The target is a CdiI immunity protein domain-containing protein from Dyella.

Target sequence (residues unprefixed): MGRLDQFFGGYFHQDWSEDDSSWQAVVWRYRADGMGAEAGLVAEEIVQLINRNPDDDSLAAKLNQLGCFYWPGAKDLYRAWLFEVADALR

Starting antibody Fv (heavy chain H:, light chain L:, each numbered sequentially): VH: QVQLVQSGAEVKKPGASVKVSCKASGYTFTKGQIHWVRQAPGQGLEWMGWIGIKTGKTNFAQIFQGRVTLTRDTSISTAYMDLNRLKSDDTAVYYCARAERLQGPGGTILDVVWGAGTTVTVSS VL: DIQMTQSPSSLSASVGDRVTITCQASQDISNVLNWYQQQPGKAPKLLIYDATNLQTGVPSRFSGSGSGTDFTFTISSLQPEDIGTYYCQQLLVGSTFGGGTKLEIK

All structures and outcomes here are computed predictions, untested by experiment.

H:R101K + H:Q103E alters CDR-H3, where H:Arg101 touches Ser17 and hydrogen-bonds to the Ser21 backbone, while H:Gln103 bonds to the backbone of Phe69 and Trp71. Is it true that this variant would impair predicted recognition?

Prediction: True, recognition would be impaired. H:Lys101 only grazes Ser21 and Ser22, and H:Glu103 rests against Trp71. The lost backbone bonds may explain the decline, since lysine offers fewer hydrogen-bond donors than arginine and glutamate's side chain offers none.

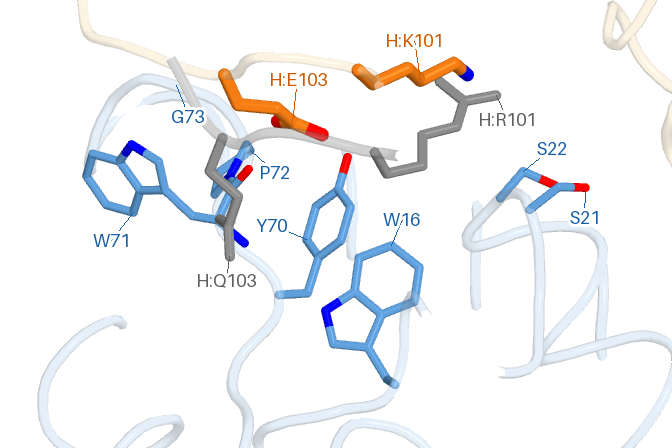
H:R101K + H:Q103E near Ser21 and Trp71, with old side chains gray, new ones orange and target residues blue. The close-ups each come from a single predicted structure, whose polar contacts are dashed; the discussion ignores those that don't recur across predictions.

H:G107P + L:V32L changes a CDR-H3 glycine that skims Trp71, Pro72 and Gly73, and a CDR-L1 valine lying against Ser22 and Gln24. Which predicted bin fits: stronger binder, weaker binder or no change?

Prediction: Weaker binder. L:Leu32 keeps the valine's partners, but H:Pro107 makes no lasting contact and H:Gln103 loses its bond to Phe69. Proline may restrict the loop's shape, though its effect is not isolated.

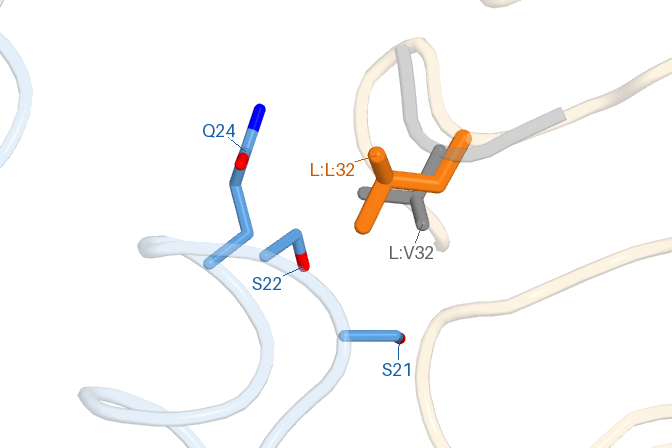
L:V32L beside Ser21, Ser22 and Gln24.

H:G107W + L:S30L replaces the same glycine and a CDR-L1 serine that hydrogen-bonds to Gln24. What is the impact on modelled binding strength?

Prediction: Binding strength decreases. L:Leu30 touches Gln24 and Ala88 but cannot make the serine's bond. H:Trp107 finds no stable partner, and H:Thr55 loses its hydrogen bond to Asp19. The added bulk apparently fails to repay the lost polar contacts.

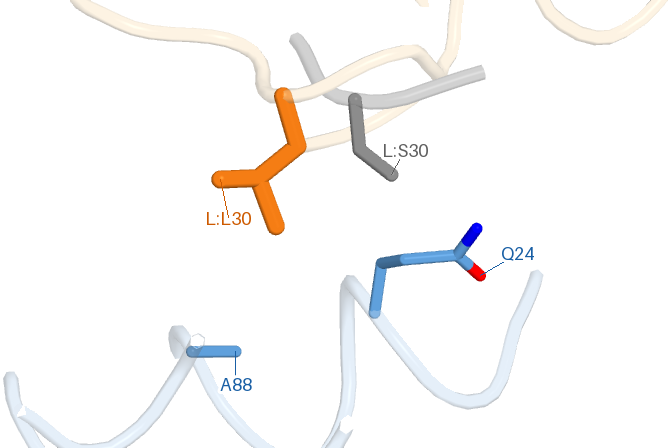
L:S30L with Gln24 and Ala88.

H:G52S + H:Q103E changes a CDR-H2 glycine that brushes Glu18 and the glutamine bonded to Phe69 and Trp71. True or false: this variant and the running best are predicted to bind about equally?

Prediction: False; the variant binds better and becomes the running best. H:Ser52 hydrogen-bonds to Asp19 and the Glu18 backbone. H:Glu103 gives up its bonds but stays against Trp71, while H:Gly107 gains a backbone bond with Pro72. A hydroxyl plausibly suits the acidic patch, although neither replacement is tested alone.

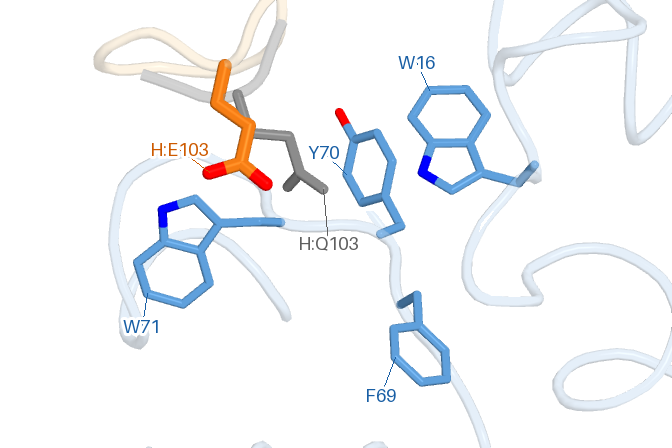
H:Q103E among Trp16, Phe69, Tyr70 and Trp71.

H:G106Y + L:L92Q replaces a glycine lightly touching Pro72, Gly73 and Leu77, and a CDR-L3 leucine nestled against Gln24, Ala25 and Trp28. Should we expect recognition to suffer?

Prediction: Yes, recognition would be severely impaired. The antibody cannot be placed reliably, so there are no new contacts to read. Crowding by tyrosine or the loss of leucine's nonpolar packing could be responsible.

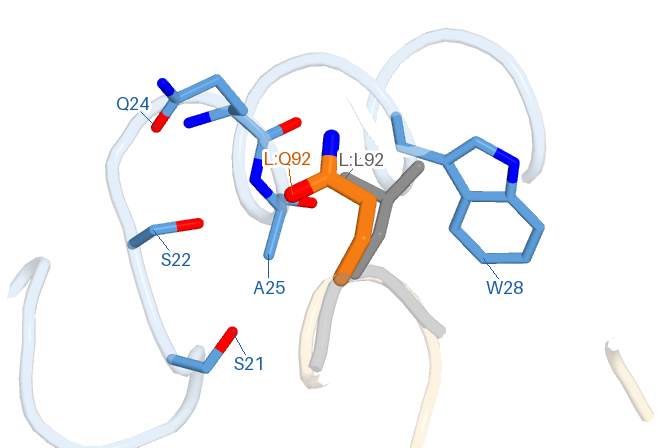
L:L92Q overlaid on the earlier design's pose, near Gln24, Ala25 and Trp28.

H:E103G removes the side chain resting against Trp71. Is the expected result a stronger binder, a weaker binder or no change?

Prediction: Weaker binder. H:Gly103 has no persistent contact with the target. This single replacement suggests that a side chain here is useful even without hydrogen bonds, perhaps by covering Trp71 or steadying the loop.

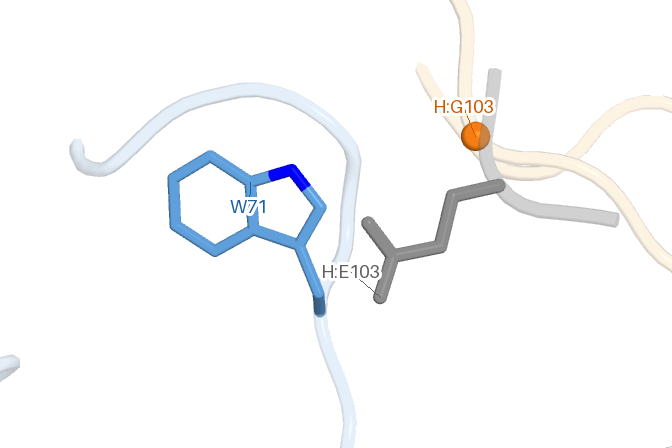
H:E103G next to Trp71.

H:Q33R + H:T55I replaces a CDR-H1 glutamine bonded to the backbone of Ser17 and Glu18, and a CDR-H2 threonine bonded to Asp19. How does computed binding strength respond?

Prediction: Binding strength increases, and both replacements join the running best. H:Arg33 keeps the backbone bonds, adds another to Asp20 and leans on Ser21. H:Ile55 trades Asp19 for packing against Glu18, while H:Lys57 bonds to the Asp19 backbone. A long, positive donor probably suits this acidic stretch, though isoleucine may share the credit.

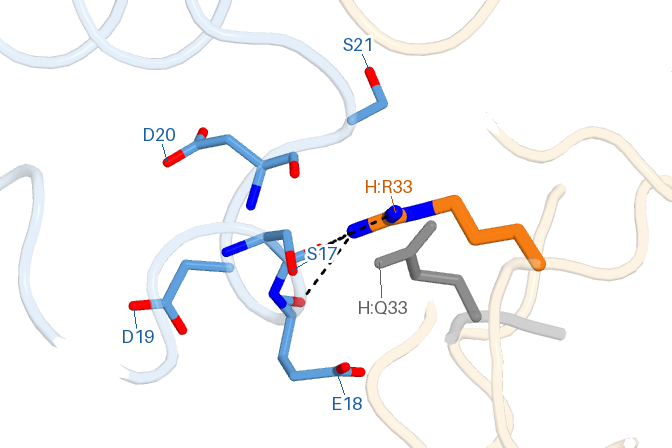
H:Q33R along the target stretch from Ser17 to Ser21.

H:G107L changes only the glycine, which now grazes Pro72 and Leu77. Is it true that the variant should match the running best in predicted binding?

Prediction: False; the variant binds far worse. H:Leu107 merely brushes Leu77, and the contacts do not explain so large a drop. Since the proline and tryptophan variants also fall behind, the loop may need glycine's small size or backbone freedom.

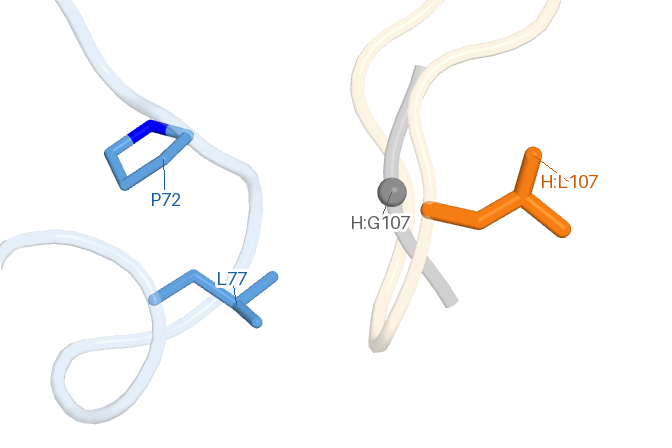
H:G107L near Pro72 and Leu77.

H:R33K + L:V93I replaces the arginine bonded to Ser17, Glu18 and Asp20, and a CDR-L3 valine touching Trp28. Would this impair modelled recognition?

Prediction: No, recognition stays about steady, and the running best is kept. H:Lys33 retains the backbone bonds to Ser17 and Asp20, and L:Ile93 still meets Trp28. Preserving a positive donor and a branched nonpolar side chain seems sufficient.

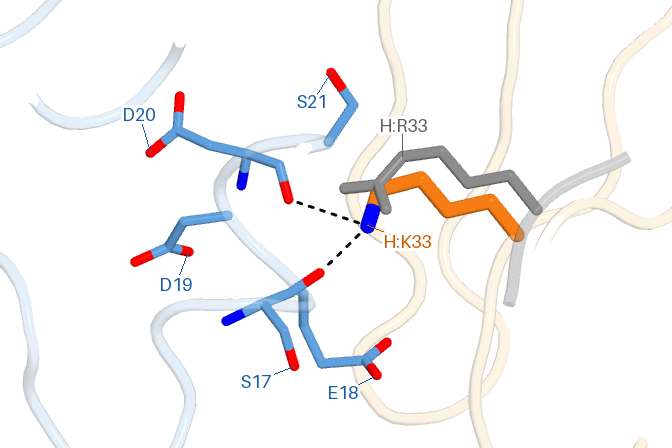
H:R33K with Ser17, Glu18 and Asp20.

H:P105R + L:L92Y changes a CDR-H3 proline skimming Gly73, Ala74 and Leu77, and the leucine against Gln24, Ala25 and Trp28. Where does the prediction fall: stronger, weaker or unchanged binding?

Prediction: A much weaker binder, with no trustworthy placement on the target. Both variants that replace L:Leu92 fare very badly, hinting that its shape fits this helical surface, but each also alters CDR-H3.

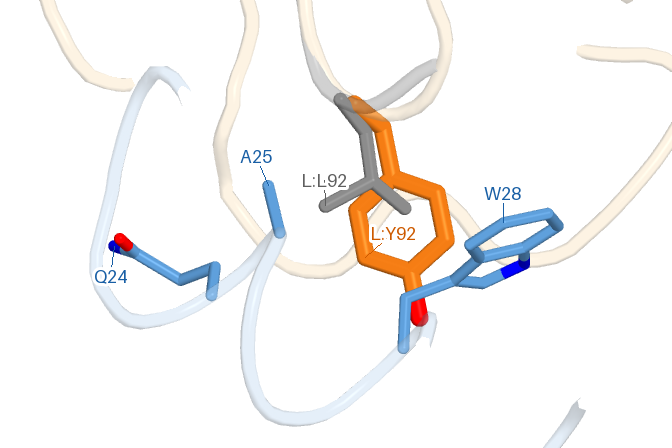
L:L92Y superimposed on the earlier design's pose, beside Gln24, Ala25 and Trp28.

H:E103L + L:V93Q replaces the glutamate, now against Pro72, and the valine on Trp28. What happens to predicted binding strength?

Prediction: Binding strength decreases sharply, and the bound arrangement becomes uncertain. Polar glutamine may suit the tryptophan ring less than valine or isoleucine does, or leucine may disturb CDR-H3.

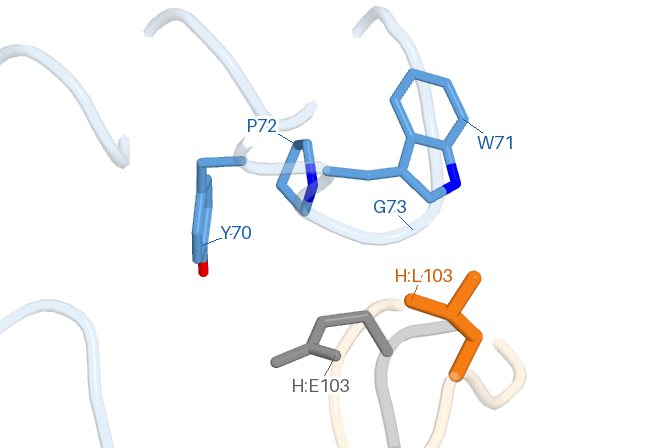
H:E103L near Tyr70, Trp71, Pro72 and Gly73.

L:S30Y enlarges a serine that now touches Gln24 without a hydrogen bond. True or false: computed binding stays about equal to that of the running best?

Prediction: False; the variant binds far better and becomes the running best. L:Tyr30 lies against Gln24, Trp28 and Ala88 and hydrogen-bonds to the Ala88 backbone. The likely reason is that its ring covers surface beyond serine's reach while its hydroxyl anchors the far end.

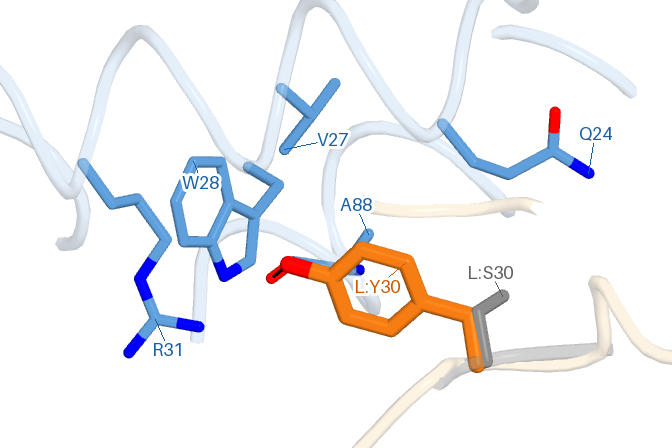
L:S30Y among Gln24, Val27, Trp28, Arg31 and Ala88.

L:Y30D + L:Q55E replaces that tyrosine spanning Gln24, Trp28 and Ala88, along with a CDR-L2 glutamine lacking any regular target contact. Is recognition expected to be impaired?

Prediction: Yes, recognition would be impaired. L:Asp30 reaches only Gln24, and L:Glu55 remains unengaged. Losing the contacts with Trp28 and Ala88 is the likelier cause, though added negative charge could also matter.

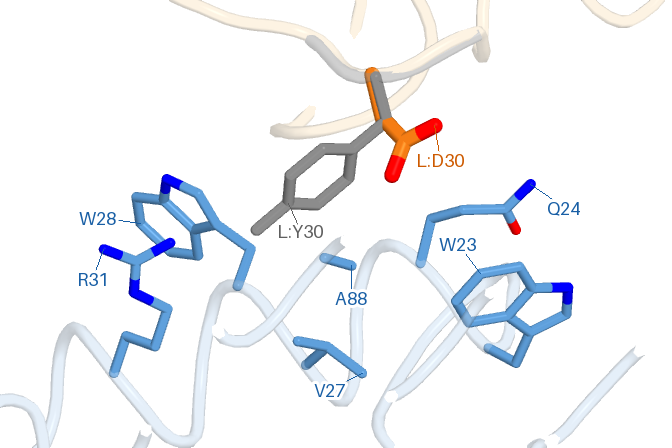
L:Y30D shown with Gln24, Trp28 and Ala88.

H:G104A + L:Y30H changes a glycine grazing Pro72, Gly73 and Leu77, and the same tyrosine. Would you sort the expected binding as stronger, weaker or unchanged?

Prediction: A far weaker binder. L:His30 still touches Gln24 and Ala88 but loses Trp28 and the backbone bond. H:Ala104 only brushes Gly73, and H:Glu103 shifts from Pro72 to Trp71. A shorter ring and a disturbed CDR-H3 may both contribute.

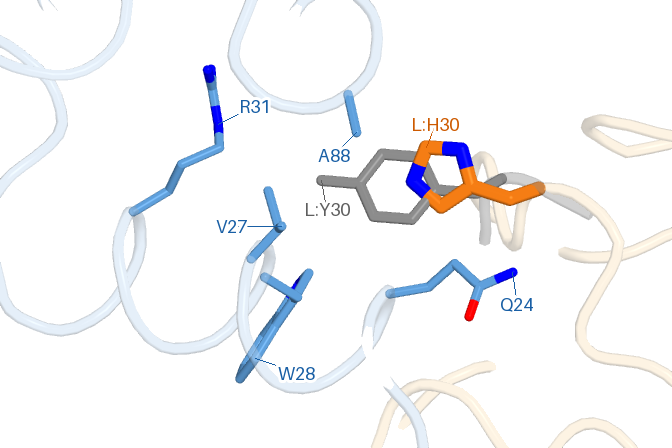
L:Y30H in relation to Gln24, Trp28 and Ala88.

H:S52G + H:P105A replaces the serine now bonded to Glu18 and the proline skimming Gly73, Ala74 and Leu77. How is modelled binding strength affected?

Prediction: Binding strength is essentially unaffected, so the running best stands. H:Gly52 loses the bond, while H:Ala105 keeps the proline's light contacts. The serine may be dispensable in this setting, unless alanine offsets its loss.

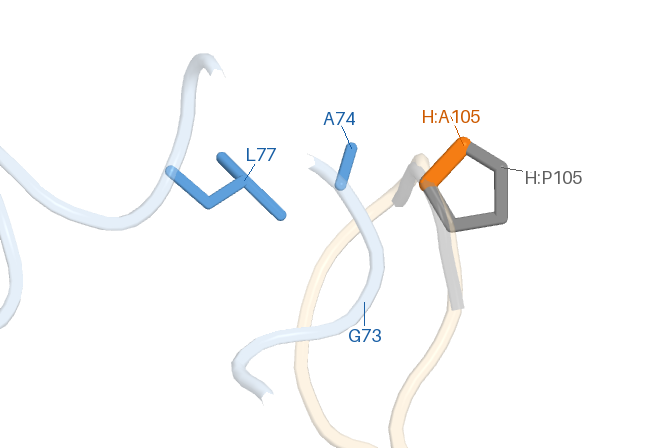
H:P105A beside Gly73, Ala74 and Leu77.

The overall best carries H:Q33R + H:G52S + H:T55I + H:Q103E + L:S30Y. It has a confidently modelled interface and is predicted to bind far better than the start.

Final sequence: VH: QVQLVQSGAEVKKPGASVKVSCKASGYTFTKGRIHWVRQAPGQGLEWMGWISIKIGKTNFAQIFQGRVTLTRDTSISTAYMDLNRLKSDDTAVYYCARAERLEGPGGTILDVVWGAGTTVTVSS VL: DIQMTQSPSSLSASVGDRVTITCQASQDIYNVLNWYQQQPGKAPKLLIYDATNLQTGVPSRFSGSGSGTDFTFTISSLQPEDIGTYYCQQLLVGSTFGGGTKLEIK

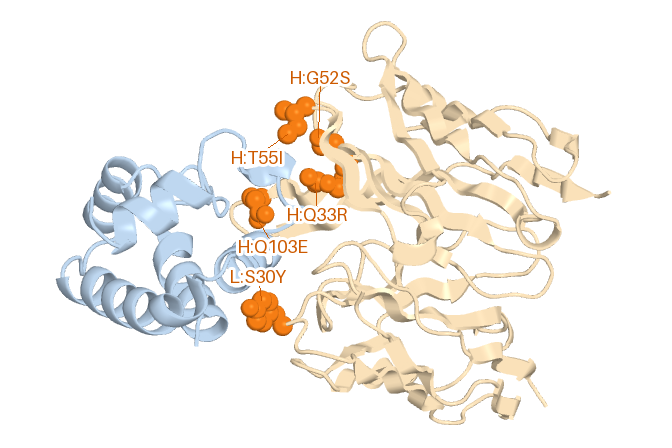
The final complex, with the target pale blue, the binder pale orange and side chains that differ from the start as orange spheres.

Against this target, the predictions most clearly favor tyrosine at L:30, long enough to cover Trp28 and bond to the Ala88 backbone. Beside it they favor aliphatic side chains on the helix bearing Gln24 and Trp28: leucine at L:92 and valine or isoleucine at L:93. Along the acidic stretch from Asp15 to Asp20, they favor positive donors, with arginine or lysine at H:33 bonding to the backbone, and the unchanged H:Lys54 and H:Lys57 forming salt bridges to Asp15 and Asp19.

In CDR-H3, they favor keeping H:Gly107 and a side chain such as glutamate at H:103 to meet Trp71 or Pro72. On the less certain evidence of paired replacements, they argue against enlarging H:Gly104 or H:Gly106, shortening L:Tyr30, or putting polar groups at L:92 and L:93.